Engineer: The target is endolytic transglycosylase MltG from an Actinomycetes bacterium: MLVIASMVEKEAIAPDERPKIAAVIYNRLHARMPLGIDATIRYALNVPGTQPLHQSQLANPTPYNTRLHAGLPPGPIANPGLASIQAAAHPAHVDYLYFVRKPDKVHHFFTASFAAFQAYASSHGF

The starting minibinder is: MTEEERKEYRKLLRRAKRARRKLIEIGGTKPQFDQLDDIVKFYKQAFEAENEKKVDFLRTMLSLQATFILKQ

Backbone model:
């Protein structure tokens, strides 16, 4: 739970989105999908959140790379606050599998569909 | 598109086919199949449209996804 809460802590900005981000993490675990939480790669490689990850960083074999290794990273990637711990314990009851930050840099677009995710990401540059 | 770009494209699609066979072997979930199939579909569409930015993004996503599956 603390590992999941630490990922919620790093991904959430808007307070009401913490339970939805937690839900995505649990839904991907249940579906045996990669978590794809790039904050875990940033943590292992000491890359600031303001910088894009290069392809070599995205492919780095660190055990923290949740695009390449199944399940949770080896440990927490932050010291989570109470709100993130509560969200990890009480995730939203939604079927979302994807989220991407909106242009306002505060909210995320959530969806269960890769096609919808891709359409949104394409219109806002990746 | 250059011949080198077309070789890379075909190579990644073959790798994606291997990943799909792996999903069948391990009893992959519907979301796993949907994600892989959709990425492949959009990668093909981006390549046909010669949309370099989308091709770069989807090549990275497909490469990572295929590697994840093949390591299972």

Analyst: All structures and binding effects here are computed, not measured.

Engineer: In the binder's third helix, F68 rests against target M33, P34, L68, H69 and A70. Does F68M cost us any binding?

Analyst: Yes, predicted binding falls sharply. Methionine keeps only target P34 and L68, suggesting that a flexible chain cannot cover this patch as the ring does.

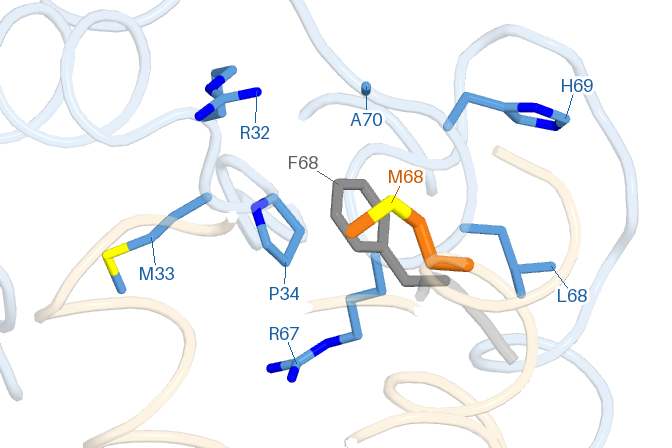
F68M beside target R32–P34 and R67–A70, with the old side chain gray, the new one orange and target residues blue. Throughout, dashed lines are the polar contacts of just the one model drawn; a bond that most other predictions lack is treated as absent in the text.

Engineer: Binder D38 in helix 2 touches target F114, F57 in helix 3 touches target Q118, and F68 covers its patch. Describe the effect of D38M, F57L and F68I together.

Analyst: Decline, and a large predicted one. No reliable bound arrangement emerges, so contacts cannot apportion blame.

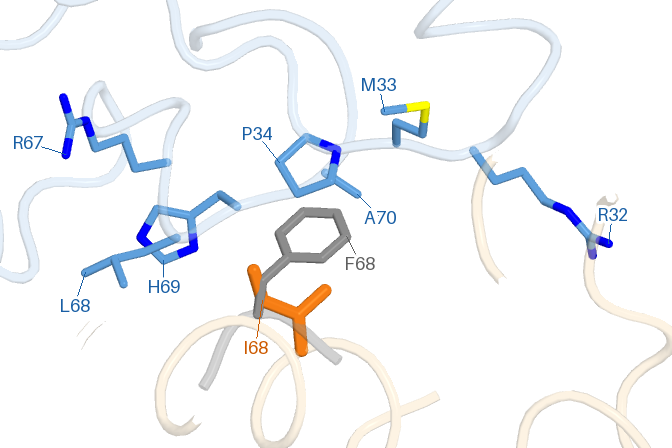
F68I beside target R32–P34 and R67–A70.

Engineer: Binder L64, in helix 3, meets target L58, A59 and L68. I claim L64V binds about as well as the parent sequence. True or false?

Analyst: False; it is predicted to bind worse. Valine touches target R67 and L68 but loses L58 and A59, probably for lack of reach.

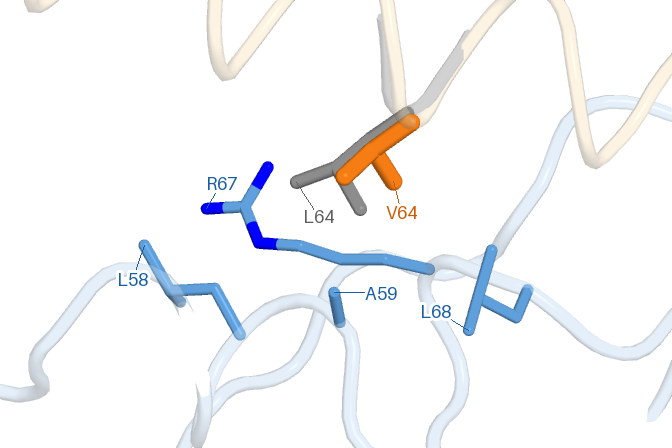
L64V among target L58, A59, R67 and L68.

Engineer: Binder loop residue G28 grazes target R32. Is G28E neutral?

Analyst: No, it is modelled as very detrimental. Glutamate forms a salt bridge with R32, but binder G27 loses its backbone hydrogen bond to that residue. The loop may need glycine's conformational freedom.

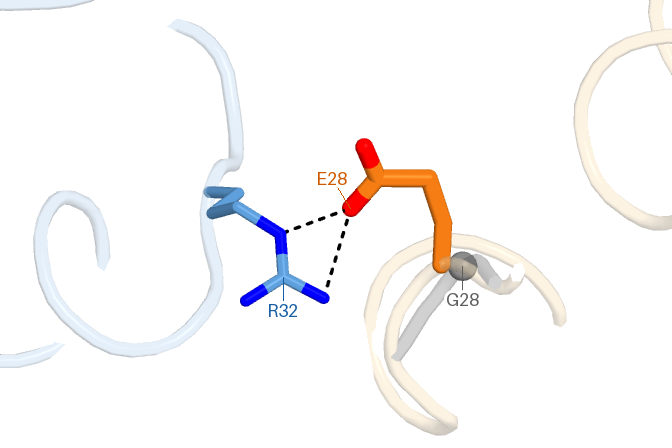
G28E beside target R32.

Engineer: Back at binder F68, on the patch around target P34, should I expect F68I alone to leave binding intact?

Analyst: Expect a large change for the worse. Isoleucine touches only P34, and binder L64 loses target L58, A59 and L68. The ring may help seat the neighboring helical turn.

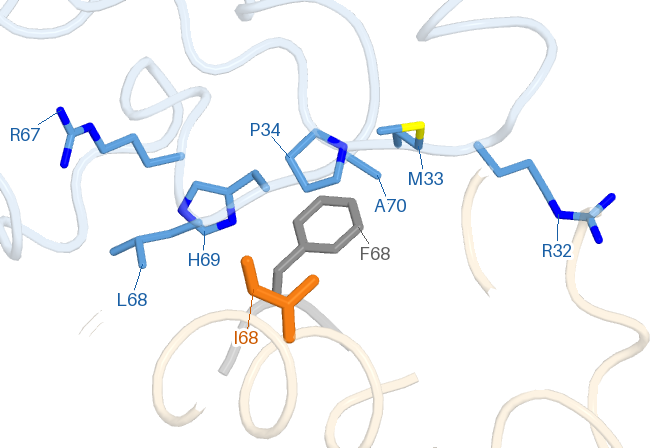
F68I with target R32–P34 and R67–A70.

Engineer: Binder T67, in helix 3, leans on target L68. Is T67A tolerated?

Analyst: Yes, with predicted affinity about unchanged. Alanine hardly reaches L68, so that contact probably contributes little. The parent sequence keeps threonine.

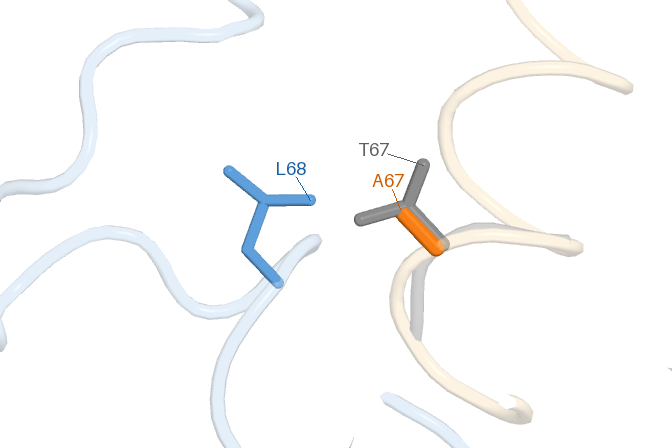
T67A beside target L68.

Engineer: Binder F42 in helix 2 contacts target F114, A115 and Q118, while Q65 in helix 3 shares target P34 with F68. Do F42Y, Q65M and F68G together cost us anything?

Analyst: Yes, a great deal of predicted binding. Tyrosine loses Q118, methionine has no stable contact, and glycine only brushes target L68. Removing the F68 ring is a plausible cause, though this round doesn't isolate it.

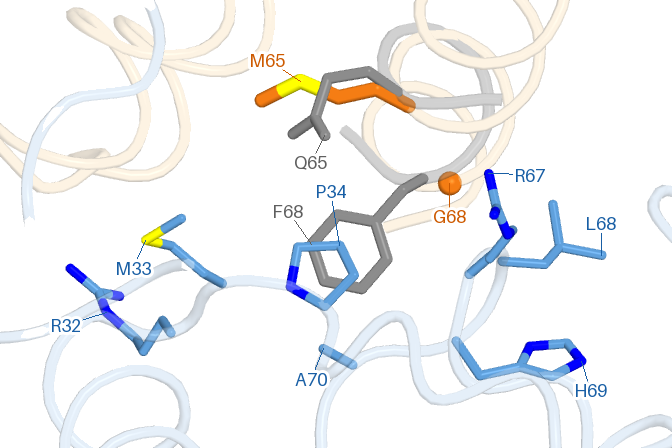
F68G and Q65M near target R32–P34 and R67–A70.

Engineer: Next come F42Y, K53V and T60S. Binder F42 sits on the target's F114 patch; in helix 3, K53 skims target G125 and F126, and T60 hydrogen-bonds to target Q55. The effect?

Analyst: Decline, as predicted. Serine keeps the bond, valine makes no lasting contact, and tyrosine again loses target Q118. That loss may matter, but the swaps aren't separated.

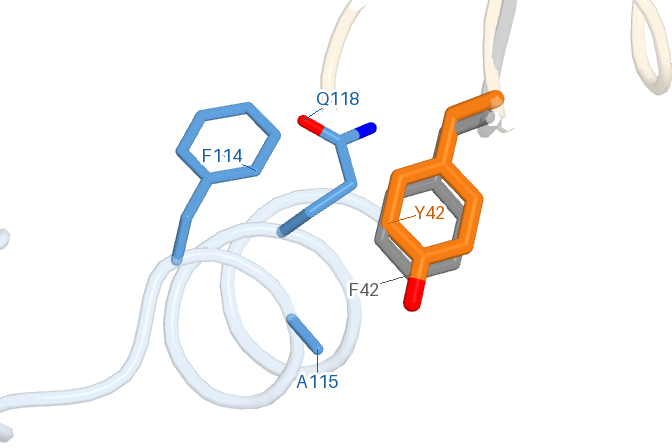
F42Y beside target F114, A115 and Q118.

Engineer: Binder I39, in helix 2, touches target F114. True or false: I39L and the parent sequence bind about equally?

Analyst: False; I39L is predicted to bind better and is carried forward. Leucine still touches F114, while binder Q35 gains contact with it and loses a hydrogen bond to target Y98. Leucine's different branching may let the helix settle better.

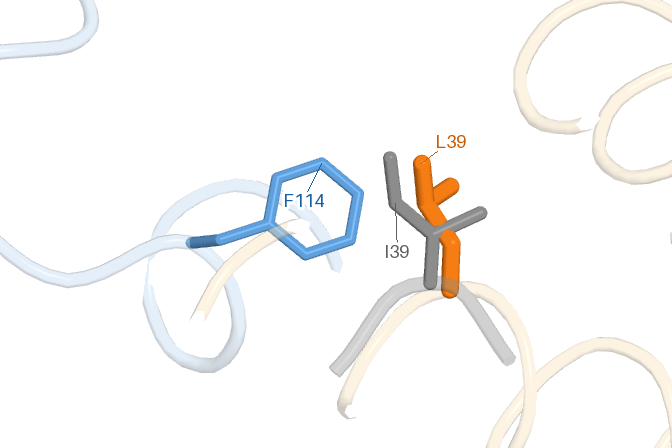
I39L beside target F114.

Engineer: One turn away, binder Q35 now lies against target Y98 and F114. Is Q35Y neutral?

Analyst: No, it is computed to be beneficial, and joins the parent sequence. Tyrosine keeps both contacts and adds target M33, while binder K54 gains a hydrogen bond to target S122. A broad ring likely suits these aromatic and nonpolar neighbors.

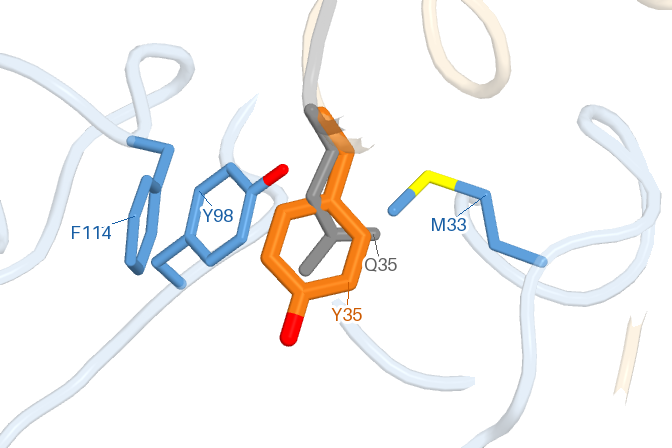
Q35Y among target M33, Y98 and F114.

Engineer: With binder Y35 spanning target M33, Y98 and F114, should I expect Y35L to change binding?

Analyst: Yes, for the worse in the prediction. Leucine misses M33, and binder K54 loses its bond to target S122. Hydrophobicity without the ring's reach seems insufficient.

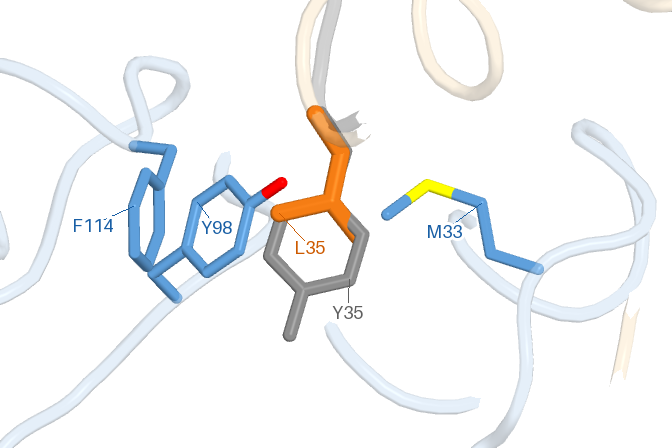
Y35L among target M33, Y98 and F114.

Engineer: Is K54S tolerated, at the helix 3 lysine that bonds to target S122?

Analyst: Yes, modelled affinity holds. Serine has no persistent target contact, so the bond appears dispensable. The parent sequence retains K54.

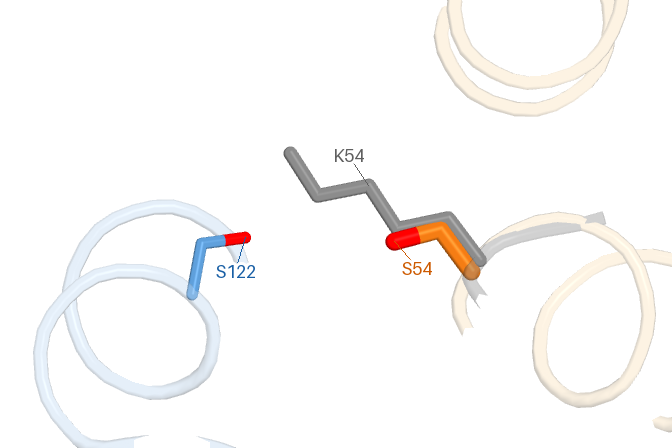
K54S near target S122.

Engineer: Binder I26 in helix 1 grazes target R32, F42 sits on the F114 patch, and T60 now only brushes target Q55 and L58. Do I26D, F42Y and T60N cost us binding?

Analyst: Yes, the predicted loss is large. Aspartate still grazes R32, and asparagine lies against Q55 and hydrogen-bonds to it. Tyrosine again misses target Q118, and binder K54 loses its bond. No single swap can be blamed.

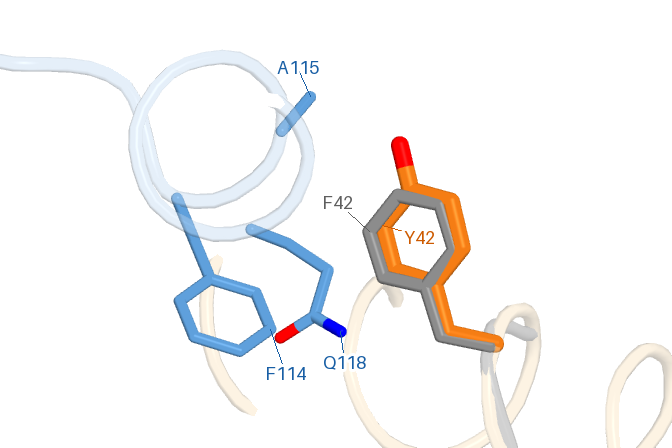
F42Y with target F114, A115 and Q118.

Engineer: Give me a verdict on F42W alone, replacing the binder ring that meets target F114, A115 and Q118.

Analyst: Decline, predicted to be steep. Tryptophan keeps F114 and Q118 but loses A115, perhaps because it is too bulky to sit closely.

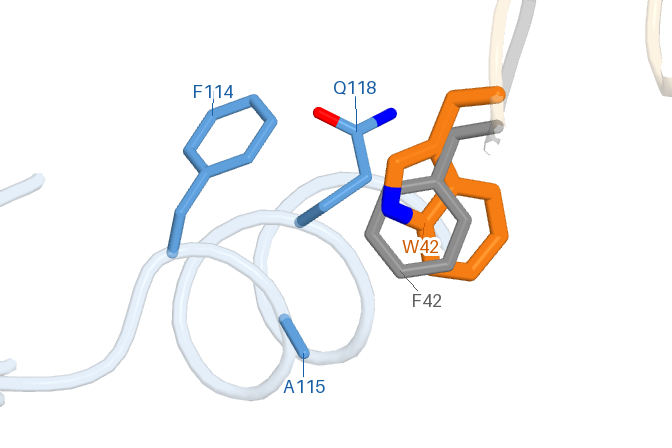
F42W beside target F114, A115 and Q118.

Engineer: Binder K54 bonds to target S122, F57 now skims target Q118, and F68 covers the P34 patch. With K54E, F57L and F68T, binding stays about equal. True or false?

Analyst: False; computed binding is far worse. Glutamate hydrogen-bonds to Q118, and leucine finds no steady partner. Threonine touches P34 and bonds to the backbone of target L68, which probably cannot replace the ring's coverage, although the other swaps may contribute.

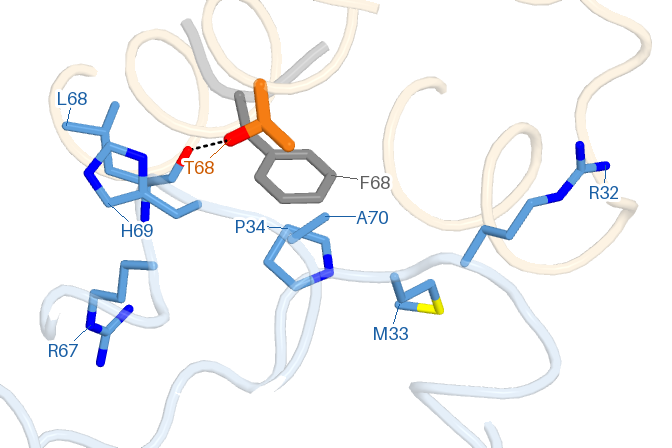
F68T beside target R32–P34 and R67–A70.

Engineer: The binder's terminal Q72 scarcely reaches target A70. Is Q72N neutral?

Analyst: Yes, it is predicted neutral and isn't kept. Asparagine rests on A70 and hydrogen-bonds to the backbones of target L68 and A70, but binder K71 loses its bond to the L68 backbone. The changes may offset each other.

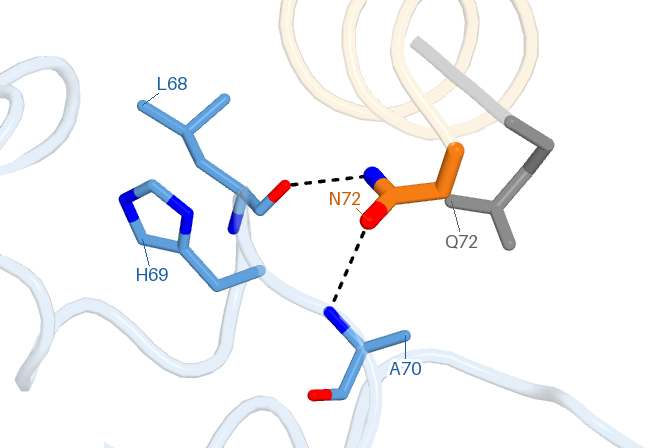
Q72N beside target L68, H69 and A70.

Engineer: Binder L39 lies against target F114. Should I expect L39N to leave binding intact?

Analyst: Expect it to worsen. Asparagine still touches F114, but a polar amide probably suits that ring less well. Binder K54 and Q65 also lose target S122 and P34, respectively.

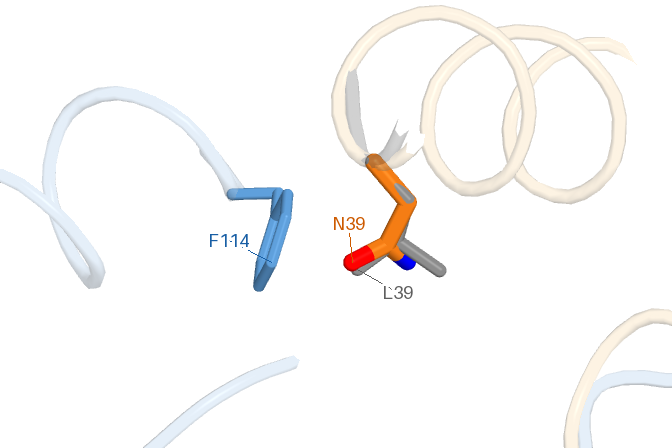
L39N beside target F114.

Engineer: Binder Q32 in helix 2 touches target R32 and bonds to its backbone; in helix 3, M61 meets target R67 and Q65 meets target P34. Are Q32M, M61E and Q65Y tolerated together?

Analyst: Yes, predicted affinity even improves, and all three are kept. Methionine stays against R32 without the hydrogen bond, glutamate forms a salt bridge with R67, and tyrosine rests on P34. Charge pairing and aromatic contact with proline could both help, but neither is isolated.

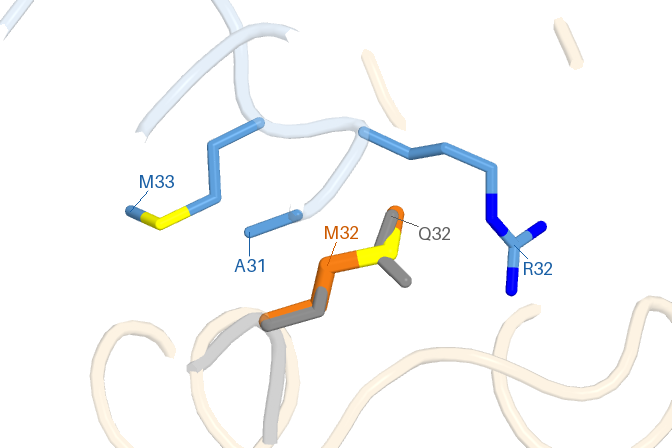
Q32M beside target A31, R32 and M33.

Engineer: Binder F42 and F68 cover the target's F114 and P34 patches, and E61 pairs with target R67. Do F42M, E61M and F68Q cost us anything?

Analyst: Yes, predicted binding drops greatly. The binder's placement is too uncertain to read contacts, though removing both rings and the charge plausibly leaves too little anchorage.

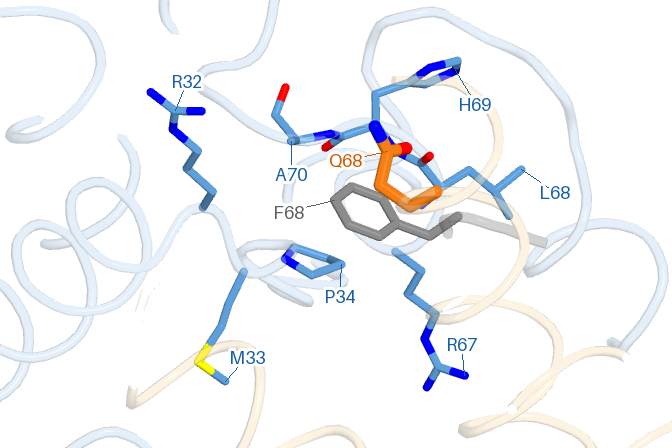
F68Q beside target R32–P34 and R67–A70.

Engineer: Which design is best overall?

Analyst: The one carrying Q32M, Q35Y, I39L, M61E and Q65Y, predicted to bind far better than the start, with a confidently modelled interface: MTEEERKEYRKLLRRAKRARRKLIEIGGTKPMFDYLDDLVKFYKQAFEAENEKKVDFLRTELSLYATFILKQ

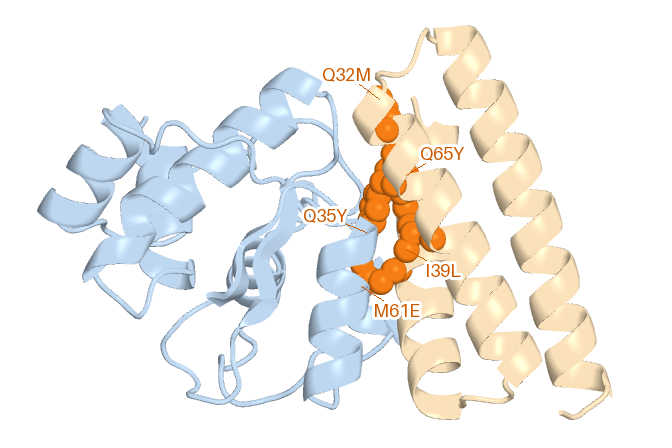
The final complex, with the target pale blue, the binder pale orange and side chains that differ from the start as orange spheres.

Engineer: What does this target want from a binder?

Analyst: The predictions favor closely fitted nonpolar and aromatic side chains on two helices. In binder helix 3, that means phenylalanine at 68, covering target M33, P34 and L68–A70, and leucine at 64, reaching target L58 and A59. In helix 2, they favor Y35, L39 and F42 around target F114, with the tyrosine extending to target M33 and Y98. Binder M32, E61 and Y65 are favored as a set, with the acid facing target R67.

Binder positions 54, 67 and 72 each accept the swap tried, so an extra hydrogen bond or contact need not help. The predictions argue against nonaromatic residues at 68, tryptophan at 42, valine at 64, leucine at 35 and a polar amide at 39. Tyrosine at 42 is suspect, though seen only in combinations. They also favor keeping loop glycine 28, even over a glutamate that makes a salt bridge.